# Side-chain changes in a nanobody against a GH12 glycosyl hydrolase

The starting design is a 122-residue nanobody, modelled against a GH12 family glycosyl hydrolase domain-containing protein from Actinomycetes.

Target sequence: TNWQWSGQSNSVKSYSSIILGWHWGWQRPNTELPVRLSANRSIPTTWSYEVTGSGTMNVAYDLWLHNESNPGASSGPSDEIMIWPYKSGGAGPAGTLQANVNIGGGNWDLYRGWIDAGNGTGWNVFSFVRTSNTTSVNFNLRDFTGNLVNRGWLSSNKYLSSVQAGTEVFTGNGQLNTHSYWVDVQ

Starting design: QVQLQESGGGLVQAGGSLRLSCAAAGRPVSELYMGWFRQAPGKEREFVGTMNSSGTEIYYADSVKGRFIISRDNAKNTVYLQMNSLKPEDTAVYYCAAARAHHGFGGFFPYWGQGTQVTVSS

The two are predicted to dock like this:
Amino acid sequence: TNWQWSGQSNSVKSYSSIILGWHWGWQRPNTELPVRLSANRSIPTTWSYEVTGSGTMNVAYDLWLHNESNPGASSGPSDEIMIWPYKSGGAGPAGTLQANVNIGGGNWDLYRGWIDAGNGTGWNVFSFVRTSNTTSVNFNLRDFTGNLVNRGWLSSNKYLSSVQAGTEVFTGNGQLNTHSYWVDVQ
Amino acid sequence: QVQLQESGGGLVQAGGSLRLSCAAAGRPVSELYMGWFRQAPGKEREFVGTMNSSGTEIYYADSVKGRFIISRDNAKNTVYLQMNSLKPEDTAVYYCAAARAHHGFGGFFPYWGQGTQVTVSS
């Protein structure tokens, strides 16, 4: 299902994504998600793509986490994890730089921030931004969530409820063309 | 701070049409991510459709695609759900939802209206 985009007037112009699991309060039935982080499930993934056009944009995985095992429309997420194998045009993540780490054969700058959704709600956001662009990835999402758990920034009692992959276009006409994409919850 | 009020619900025969309105206050709808949801008795609230802040990306649940149309009037600060070819299974309380912000490829709707009842008779 190719679902949902959004942005503020001075942030995201458009986005598109491939969605497994929960999205904007909607939970697709018959998926392997949500899974509790403490169950230590392996989540290998591959993604091969090209980017055309110009402007400010990223290519990213976007993971959503909840405190409950069956989140619905009234269930606000507790955390969001982004993994950016590609960016251009000066794109940068929410929050502030905290660390540099090696995961899955890449080198990543790790950012930590907060998203204020309004009405007293919001969530933590963690972004792993690759220090050099790639158009092909093969890694395990567990290694990213595990890094945050080991830091004490993310409780292993939380549920990974969604794995999404796509692009955010902030300005210009950048386009993501996916050649192949695969993710599995083992 | 956003307040939402739905209107336009009622009783309609199968095959008929009905337009719901969601009047927003506190912020322009052009700065909000808007959604329509519904809840039938004894069921979980389910997604109907969403519209981004610029009004250029509109998405629908498969069960309503081709029959329901989301639109808006920025001057009246109002979002609409036009429901055509209504079926008894469309019977539900319909809710308008809004968010001031998203991040990444999604988010969460913290603002909700009170709901409006739609009943489709066979």

Numbering is sequential along each chain, not by an antibody scheme. All structures and outcomes here come from computational prediction, and none is measured in an assay.

The nanobody sits mainly on its CDR3 loop. Its Phe105 lies among target Tyr15, Ala60, Asp62 and Gln164 to Glu168, while its His103 hydrogen-bonds to target Glu80. Binder Phe108 rests on the target's Ser74 to Pro77 loop, and binder Pro110 and Tyr111 meet the stretch from Ala117 to Asn119. Several binder side chains gather around target Trp24, and framework residues touch target Trp26 and Ala73.

Each trial is made on, and compared with, the parent: the best design so far.

## 1. Tyr111Gln

Tyr111Gln ranks worse than the parent. The CDR3 tyrosine lies against target Gly118 and Asn119 and hydrogen-bonds to the Asn119 backbone. With glutamine, the model cannot place the binder reliably. The site may need tyrosine's particular pairing of a flat ring and a hydroxyl.

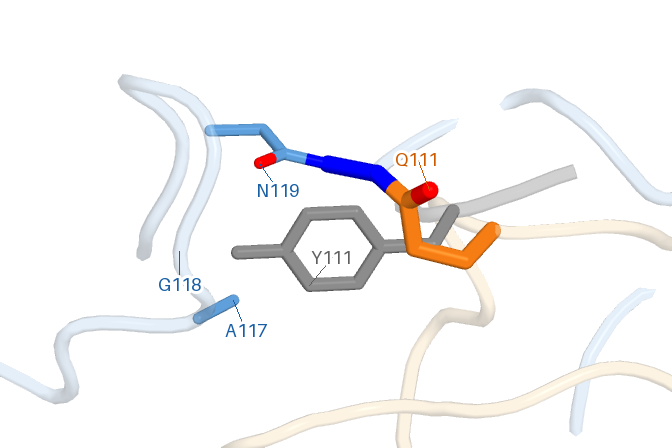
Tyr111Gln beside target Ala117, Gly118 and Asn119, with the old side chain gray, the new one orange and the target's residues blue. Throughout, dashed lines are the polar contacts of just the one model drawn; the text follows the consensus of the predictions, so the two can differ.

## 2. Ser54Asp

Ser54Asp leaves the prediction about level. This CDR2 serine has no consistent target contact, and aspartate only grazes target Lys13. The opposite charges presumably meet too loosely to matter, and the parent stays.

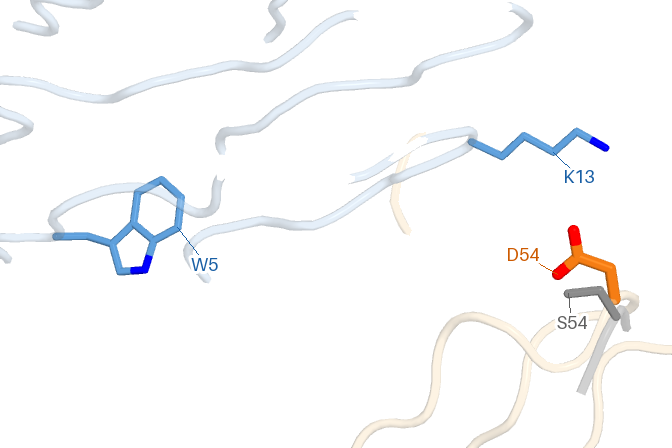
Ser54Asp with target Trp5 and Lys13.

## 3. Phe108Leu

With Phe108Leu, the design is far less likely to bind, by the model. The CDR3 phenylalanine covers target Ser74 to Pro77 and Thr121, whereas the leucine variant has no dependable placement. Leucine is also hydrophobic, so the missing feature is probably a broad, flat face to lay against the loop.

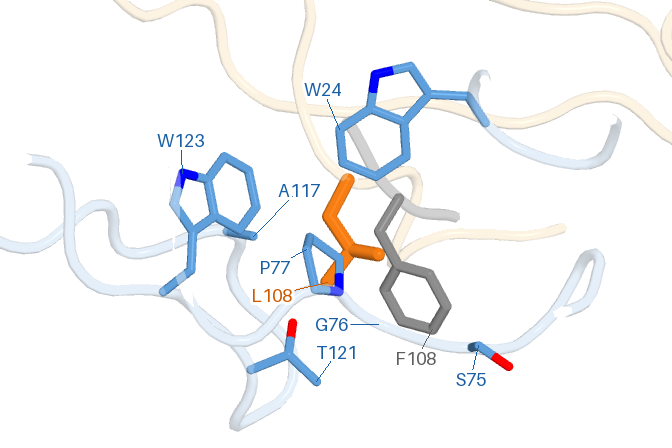
Phe108Leu near target Trp24, Ser75, Gly76, Pro77 and Thr121.

## 4. Tyr33Asn, Arg100Phe and Pro110Asn

Together, Tyr33Asn, Arg100Phe and Pro110Asn come out far behind in the prediction. In the parent, Tyr33 of CDR1 touches target Trp24. In CDR3, Arg100 brushes target Ala117 and Gly118, and Pro110 rests on both while its backbone bonds to Asn119. The variant's arrangement is uncertain, and the loss cannot be assigned to any one change.

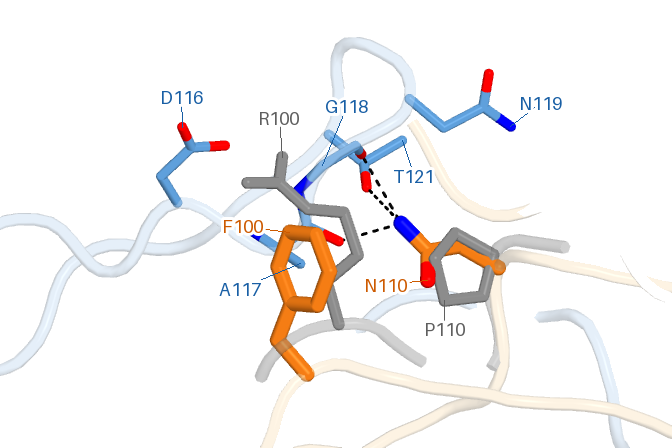
Pro110Asn and Arg100Phe along target Asp116 to Asn119 and Thr121.

## 5. Thr56Ile, His103Arg and Pro110Gly

The modelled interface improves with Thr56Ile, His103Arg and Pro110Gly. At CDR3 position 103, histidine's hydrogen bond to target Glu80 gives way to an arginine salt bridge with target Glu168. The arginine also bonds to the target's Gly92 backbone and lies against Pro93, Ile115 and Phe170. In CDR2, Ile56 reaches target Trp5, where threonine had no regular partner. Gly110 keeps the backbone bond to target Asn119 but gives up proline's packing.

The binder shifts, bringing its Thr50, Glu57 and Tyr59 onto the target, while its Phe105 loses a backbone bond to target Tyr15. A long, positive side chain plausibly suits the acidic Glu168, but no change is isolated. All three are carried forward.

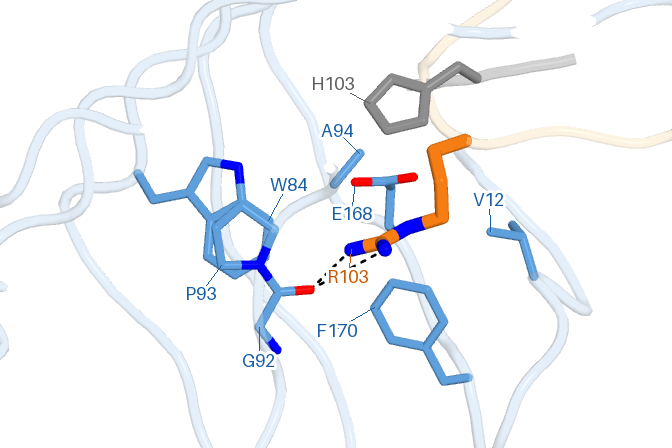
His103Arg among target Trp84, Gly92, Pro93, Glu168 and Phe170.

## 6. Phe105Arg

Phe105Arg is expected to be a much weaker binder. The CDR3 ring is enclosed by target residues including Tyr15, Ala60, Asp62, Met82 and Gln164 to Glu168. Arginine yields no trustworthy complex, despite the acidic residues nearby. This pocket seems to depend on phenylalanine's shape and nonpolar surface.

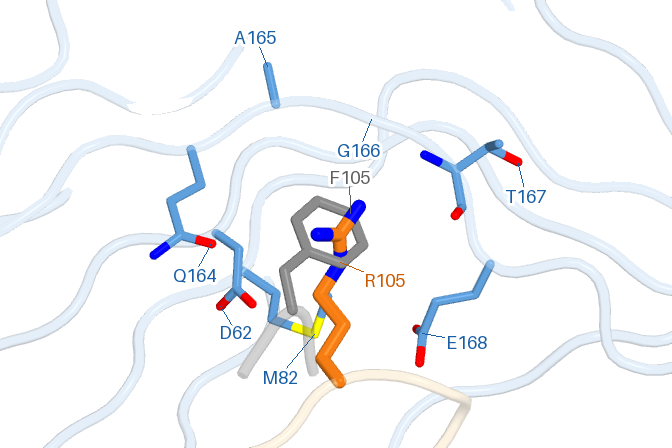
Phe105Arg with target Asp62, Met82 and Gln164 to Glu168.

## 7. Tyr33Asn

On its own, Tyr33Asn comes out ahead in the prediction. Asparagine keeps the CDR1 contact with target Trp24. Binder His102 and Phe108 now reach that tryptophan too, and binder Ala99 meets target Ala117, although CDR3 loses contacts with target Ile115, Met82 and Thr121. A compact, polar side chain may let CDR3 settle around Trp24 while still touching it.

Asn33 joins the parent. The same change is part of trial 4, on an earlier parent, so a group's result need not describe each member.

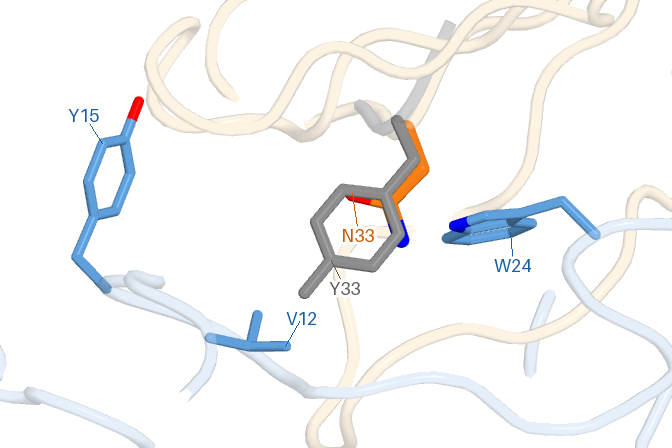
Tyr33Asn near target Val12, Tyr15 and Trp24.

## 8. Asn33Ile

Asn33Ile ranks worse. Isoleucine still touches target Trp24, but binder Phe108 leaves that residue and regains target Thr121. The contacts of binder Glu57 with target Tyr15 and binder Ala99 with target Ala117 also go. The branched, nonpolar side chain may fit its neighbours less well than asparagine does.

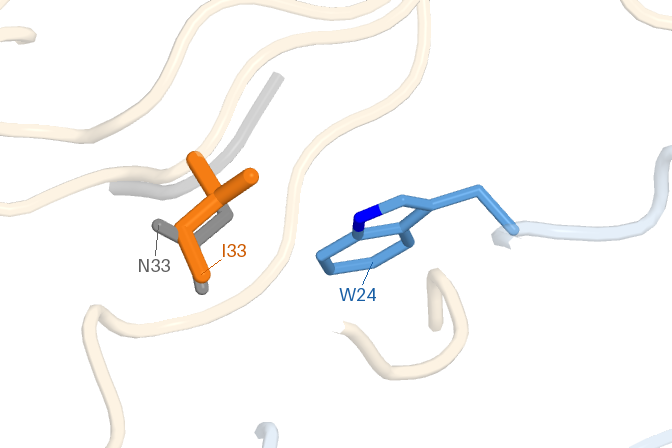
Asn33Ile beside target Trp24.

## 9. Phe108Trp

Phe108Trp is expected to be a stronger binder. Tryptophan meets nearly the same target residues as phenylalanine: Trp22, Trp24, Gly25, Ala73 and Ser75 to Pro77, with only Ser74 dropping out. The contacts alone do not explain the gain. The larger ring system may fill the space between these loops more fully, consistent with leucine's poor showing. Trp108 is carried forward.

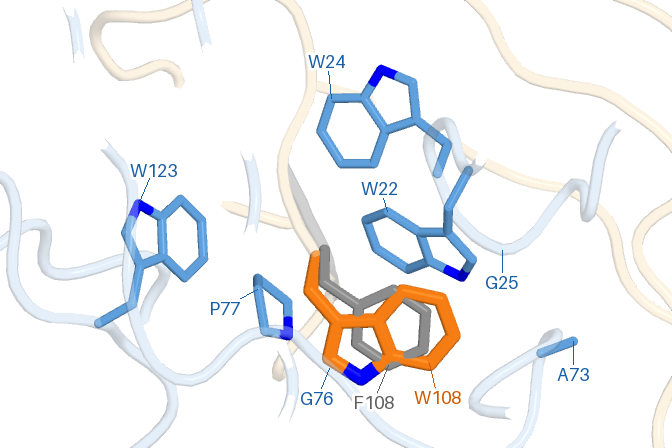
Phe108Trp among target Trp22, Trp24, Gly25, Ala73, Gly76 and Pro77.

## 10. Ile56Val, Gly104Pro and Gly106Val

The modelled interface deteriorates sharply with Ile56Val, Gly104Pro and Gly106Val. In this parent, Ile56 touches target Lys13, the Gly104 backbone bonds to target Glu168, and Gly106 skims target Tyr15, His23, Trp24 and Trp64. No reliable complex emerges for the variant. Proline lacks a backbone NH and valine adds bulk, so either could disturb CDR3 around Phe105, but the effects are not separated.

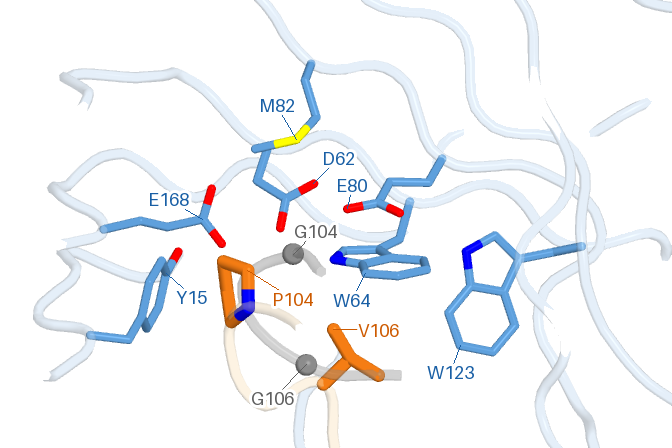
Gly104Pro and Gly106Val near target Tyr15, Asp62, Trp64 and Glu168.

## 11. Phe109Tyr

Phe109Tyr ranks far worse. The CDR3 phenylalanine sits against target Trp24, while tyrosine only brushes Trp24 and Thr121. Binder Asn33 loses Trp24 too, and the framework loses contacts with target Gly25 and Trp26, although binder Tyr59 and Trp108 gain some. The added hydroxyl may be hard to accommodate in this cluster.

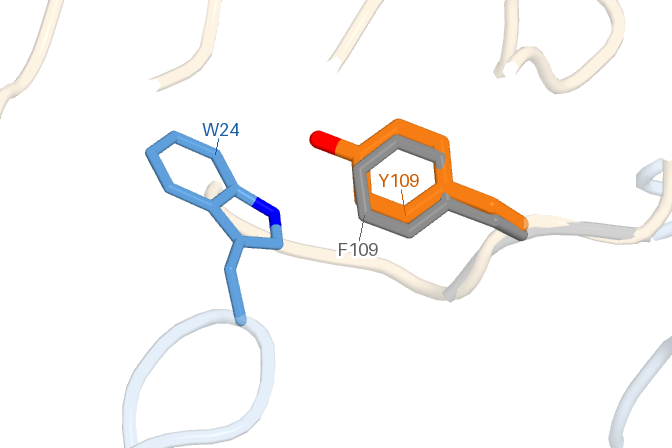
Phe109Tyr beside target Trp24.

## 12. Arg103Leu, Phe105Leu and Trp108Tyr

Arg103Leu, Phe105Leu and Trp108Tyr make binding far less likely, by the model, which finds no convincing placement. Leucine cannot form Arg103's salt bridge with target Glu168. The other changes remove the ring from the pocket by target Tyr15 and shrink the one against target Ser75 to Pro77. Any of these could contribute.

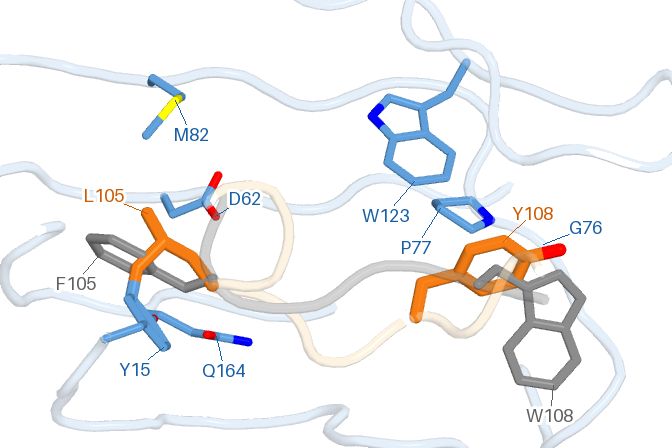
Phe105Leu and Trp108Tyr with target Tyr15, Asp62, Gly76, Pro77 and Gln164.

## 13. Tyr111His

Tyr111His falls far behind in the prediction. Tyrosine still lies on target Gly118 and Asn119 and bonds to the latter's backbone, whereas histidine leaves the binder's position uncertain. Histidine offers a ring and a hydrogen-bond donor, but probably lacks the reach to reproduce this arrangement.

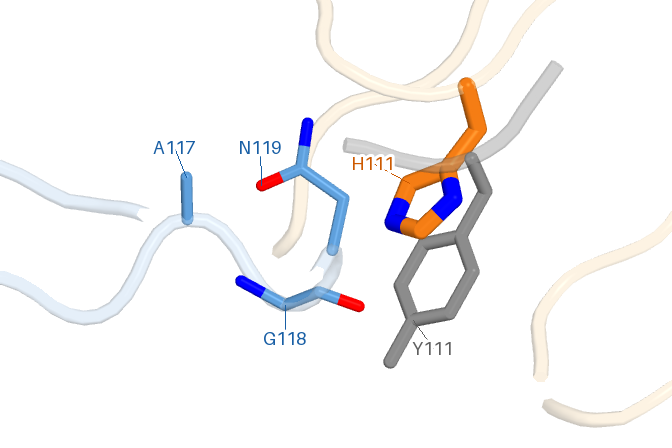
Tyr111His beside target Ala117, Gly118 and Asn119.

## 14. Ser54Ala, Gly107Leu and Tyr111Phe

The combination of Ser54Ala, Gly107Leu and Tyr111Phe ranks far worse. Position 54 stays free of lasting contacts. In CDR3, Gly107 lightly touches target Trp22, Trp24, Trp64 and Trp123, but leucine holds none of them. Phe111 keeps the packing on target Gly118 and Asn119 without the hydrogen bond.

The binder shifts, gaining a backbone bond from Gly106 to target Asp62 but losing contacts along target His23 to Gly25. Bulk at 107 and the missing hydroxyl at 111 are both plausible causes.

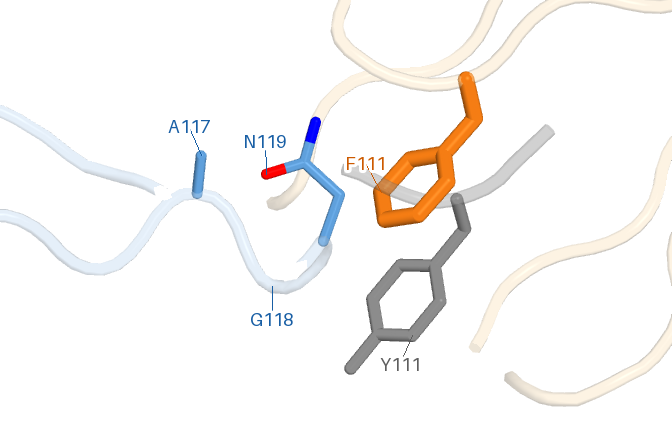
Tyr111Phe beside target Ala117, Gly118 and Asn119.

## 15. Arg100Asn, Gly107Arg and Trp108Phe

With Arg100Asn, Gly107Arg and Trp108Phe, the design is expected to be a much weaker binder. The parent's Arg100 now forms a salt bridge with target Asp116 and a backbone bond with Ala117, and the variant cannot be positioned with confidence. Phe108 is compatible with a complex in earlier parents, which suggests that the lost charge, or crowding of target tryptophans by Arg107, adds to the damage.

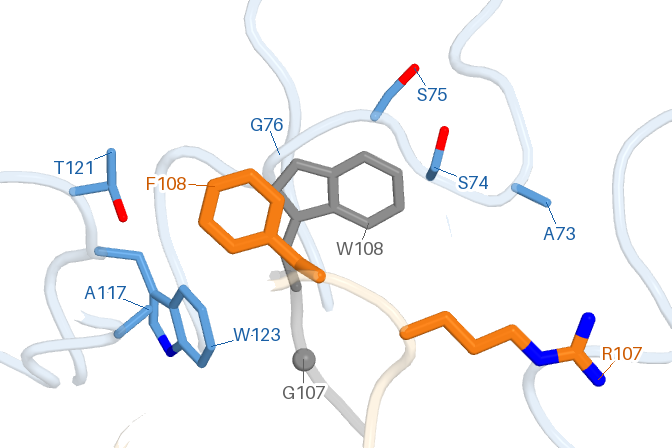
Trp108Phe and Gly107Arg near target Ala73 to Gly76, Thr121 and Trp123.

## 16. Asn33Gly

Under Asn33Gly, the modelled interface deteriorates greatly. Glycine gives up the contact with target Trp24. Binder Phe47 also loses target Gly25, and Tyr111 loses its bond to target Asn119, though binder Arg103 gains target Trp84. Smaller is evidently not always better here: position 33 seems to need enough side chain to support Trp24.

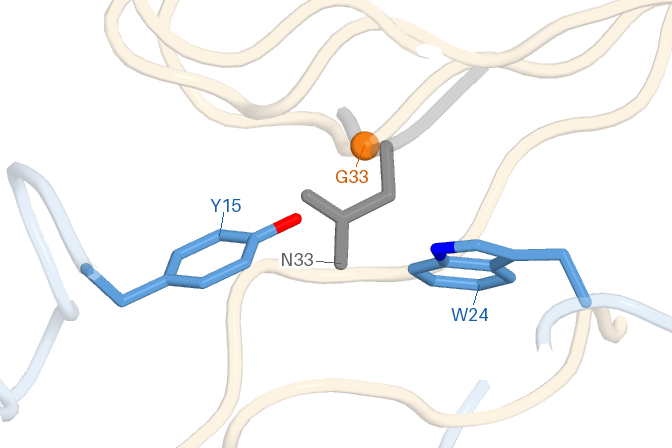
Asn33Gly near target Tyr15 and Trp24.

## 17. Tyr59Phe

Tyr59Phe ranks about the same as the parent. The CDR2 ring keeps its contact with target His23 and adds Trp26. The hydroxyl appears dispensable, but removing it brings no clear gain, so Tyr59 stays.

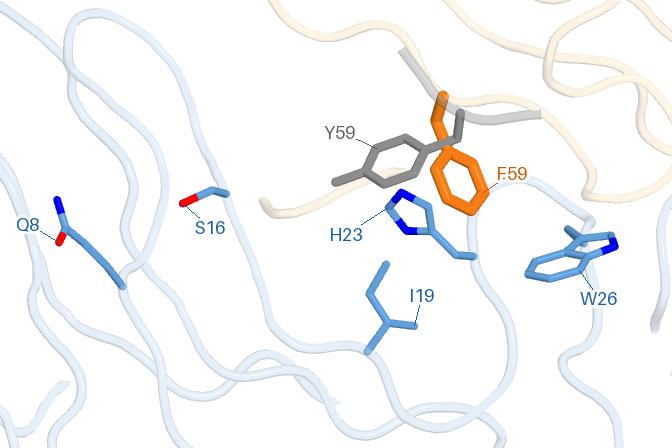
Tyr59Phe near target Ile19, His23 and Trp26.

## 18. Phe105Tyr

By the model, Phe105Tyr is far less likely to bind. Phenylalanine fills the pocket formed by target Tyr15, Ala60, Asp62 and Gln164 to Glu168, while tyrosine gives no credible placement. An enclosed hydroxyl needs both room and a bonding partner, and this pocket may lack one or both.

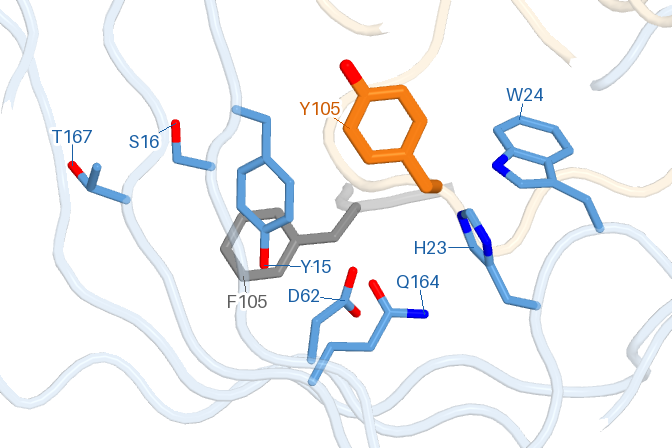
Phe105Tyr with target Tyr15, Asp62, Gln164 and Thr167.

## The final design

The best design is the one from trial 9, carrying Tyr33Asn, Thr56Ile, His103Arg, Phe108Trp and Pro110Gly. It ranks far better than the start, and its interface is predicted with confidence.

Final design: QVQLQESGGGLVQAGGSLRLSCAAAGRPVSELNMGWFRQAPGKEREFVGTMNSSGIEIYYADSVKGRFIISRDNAKNTVYLQMNSLKPEDTAVYYCAAARAHRGFGGWFGYWGQGTQVTVSS

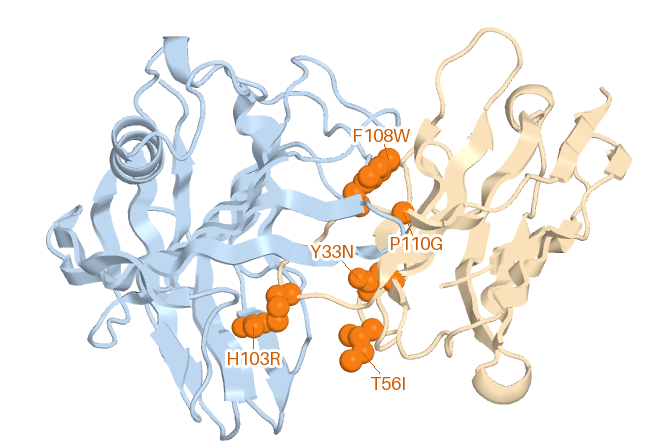
The whole final complex, with the target pale blue, the binder pale orange and the side chains that differ from the start as orange spheres.

## What this target wants from a binder

The predictions favor an interface carried by specific CDR3 aromatics. They prefer phenylalanine at 105 in the pocket by target Tyr15 and Asp62, and tryptophan at 108 between the target's Trp24 and Pro77 loops. Position 109 does best as phenylalanine against target Trp24, and 111 as tyrosine bonded to the target's Asn119 backbone. In CDR1, compact, polar Asn33 does better beside Trp24 than tyrosine, isoleucine or glycine.

The best model also pairs binder Arg100 and Arg103 with target Asp116 and Glu168, and has Ile56 and Gly110. Support for these comes only from grouped changes, as does the case for keeping glycines at 104, 106 and 107. CDR2 positions 54 and 59 tolerate the single changes tried, without benefit.

The predictions argue against a hydroxyl on Phe105 or Phe109, arginine at 105, leucine at 108, glutamine or histidine at 111, and removing the side chain at 33.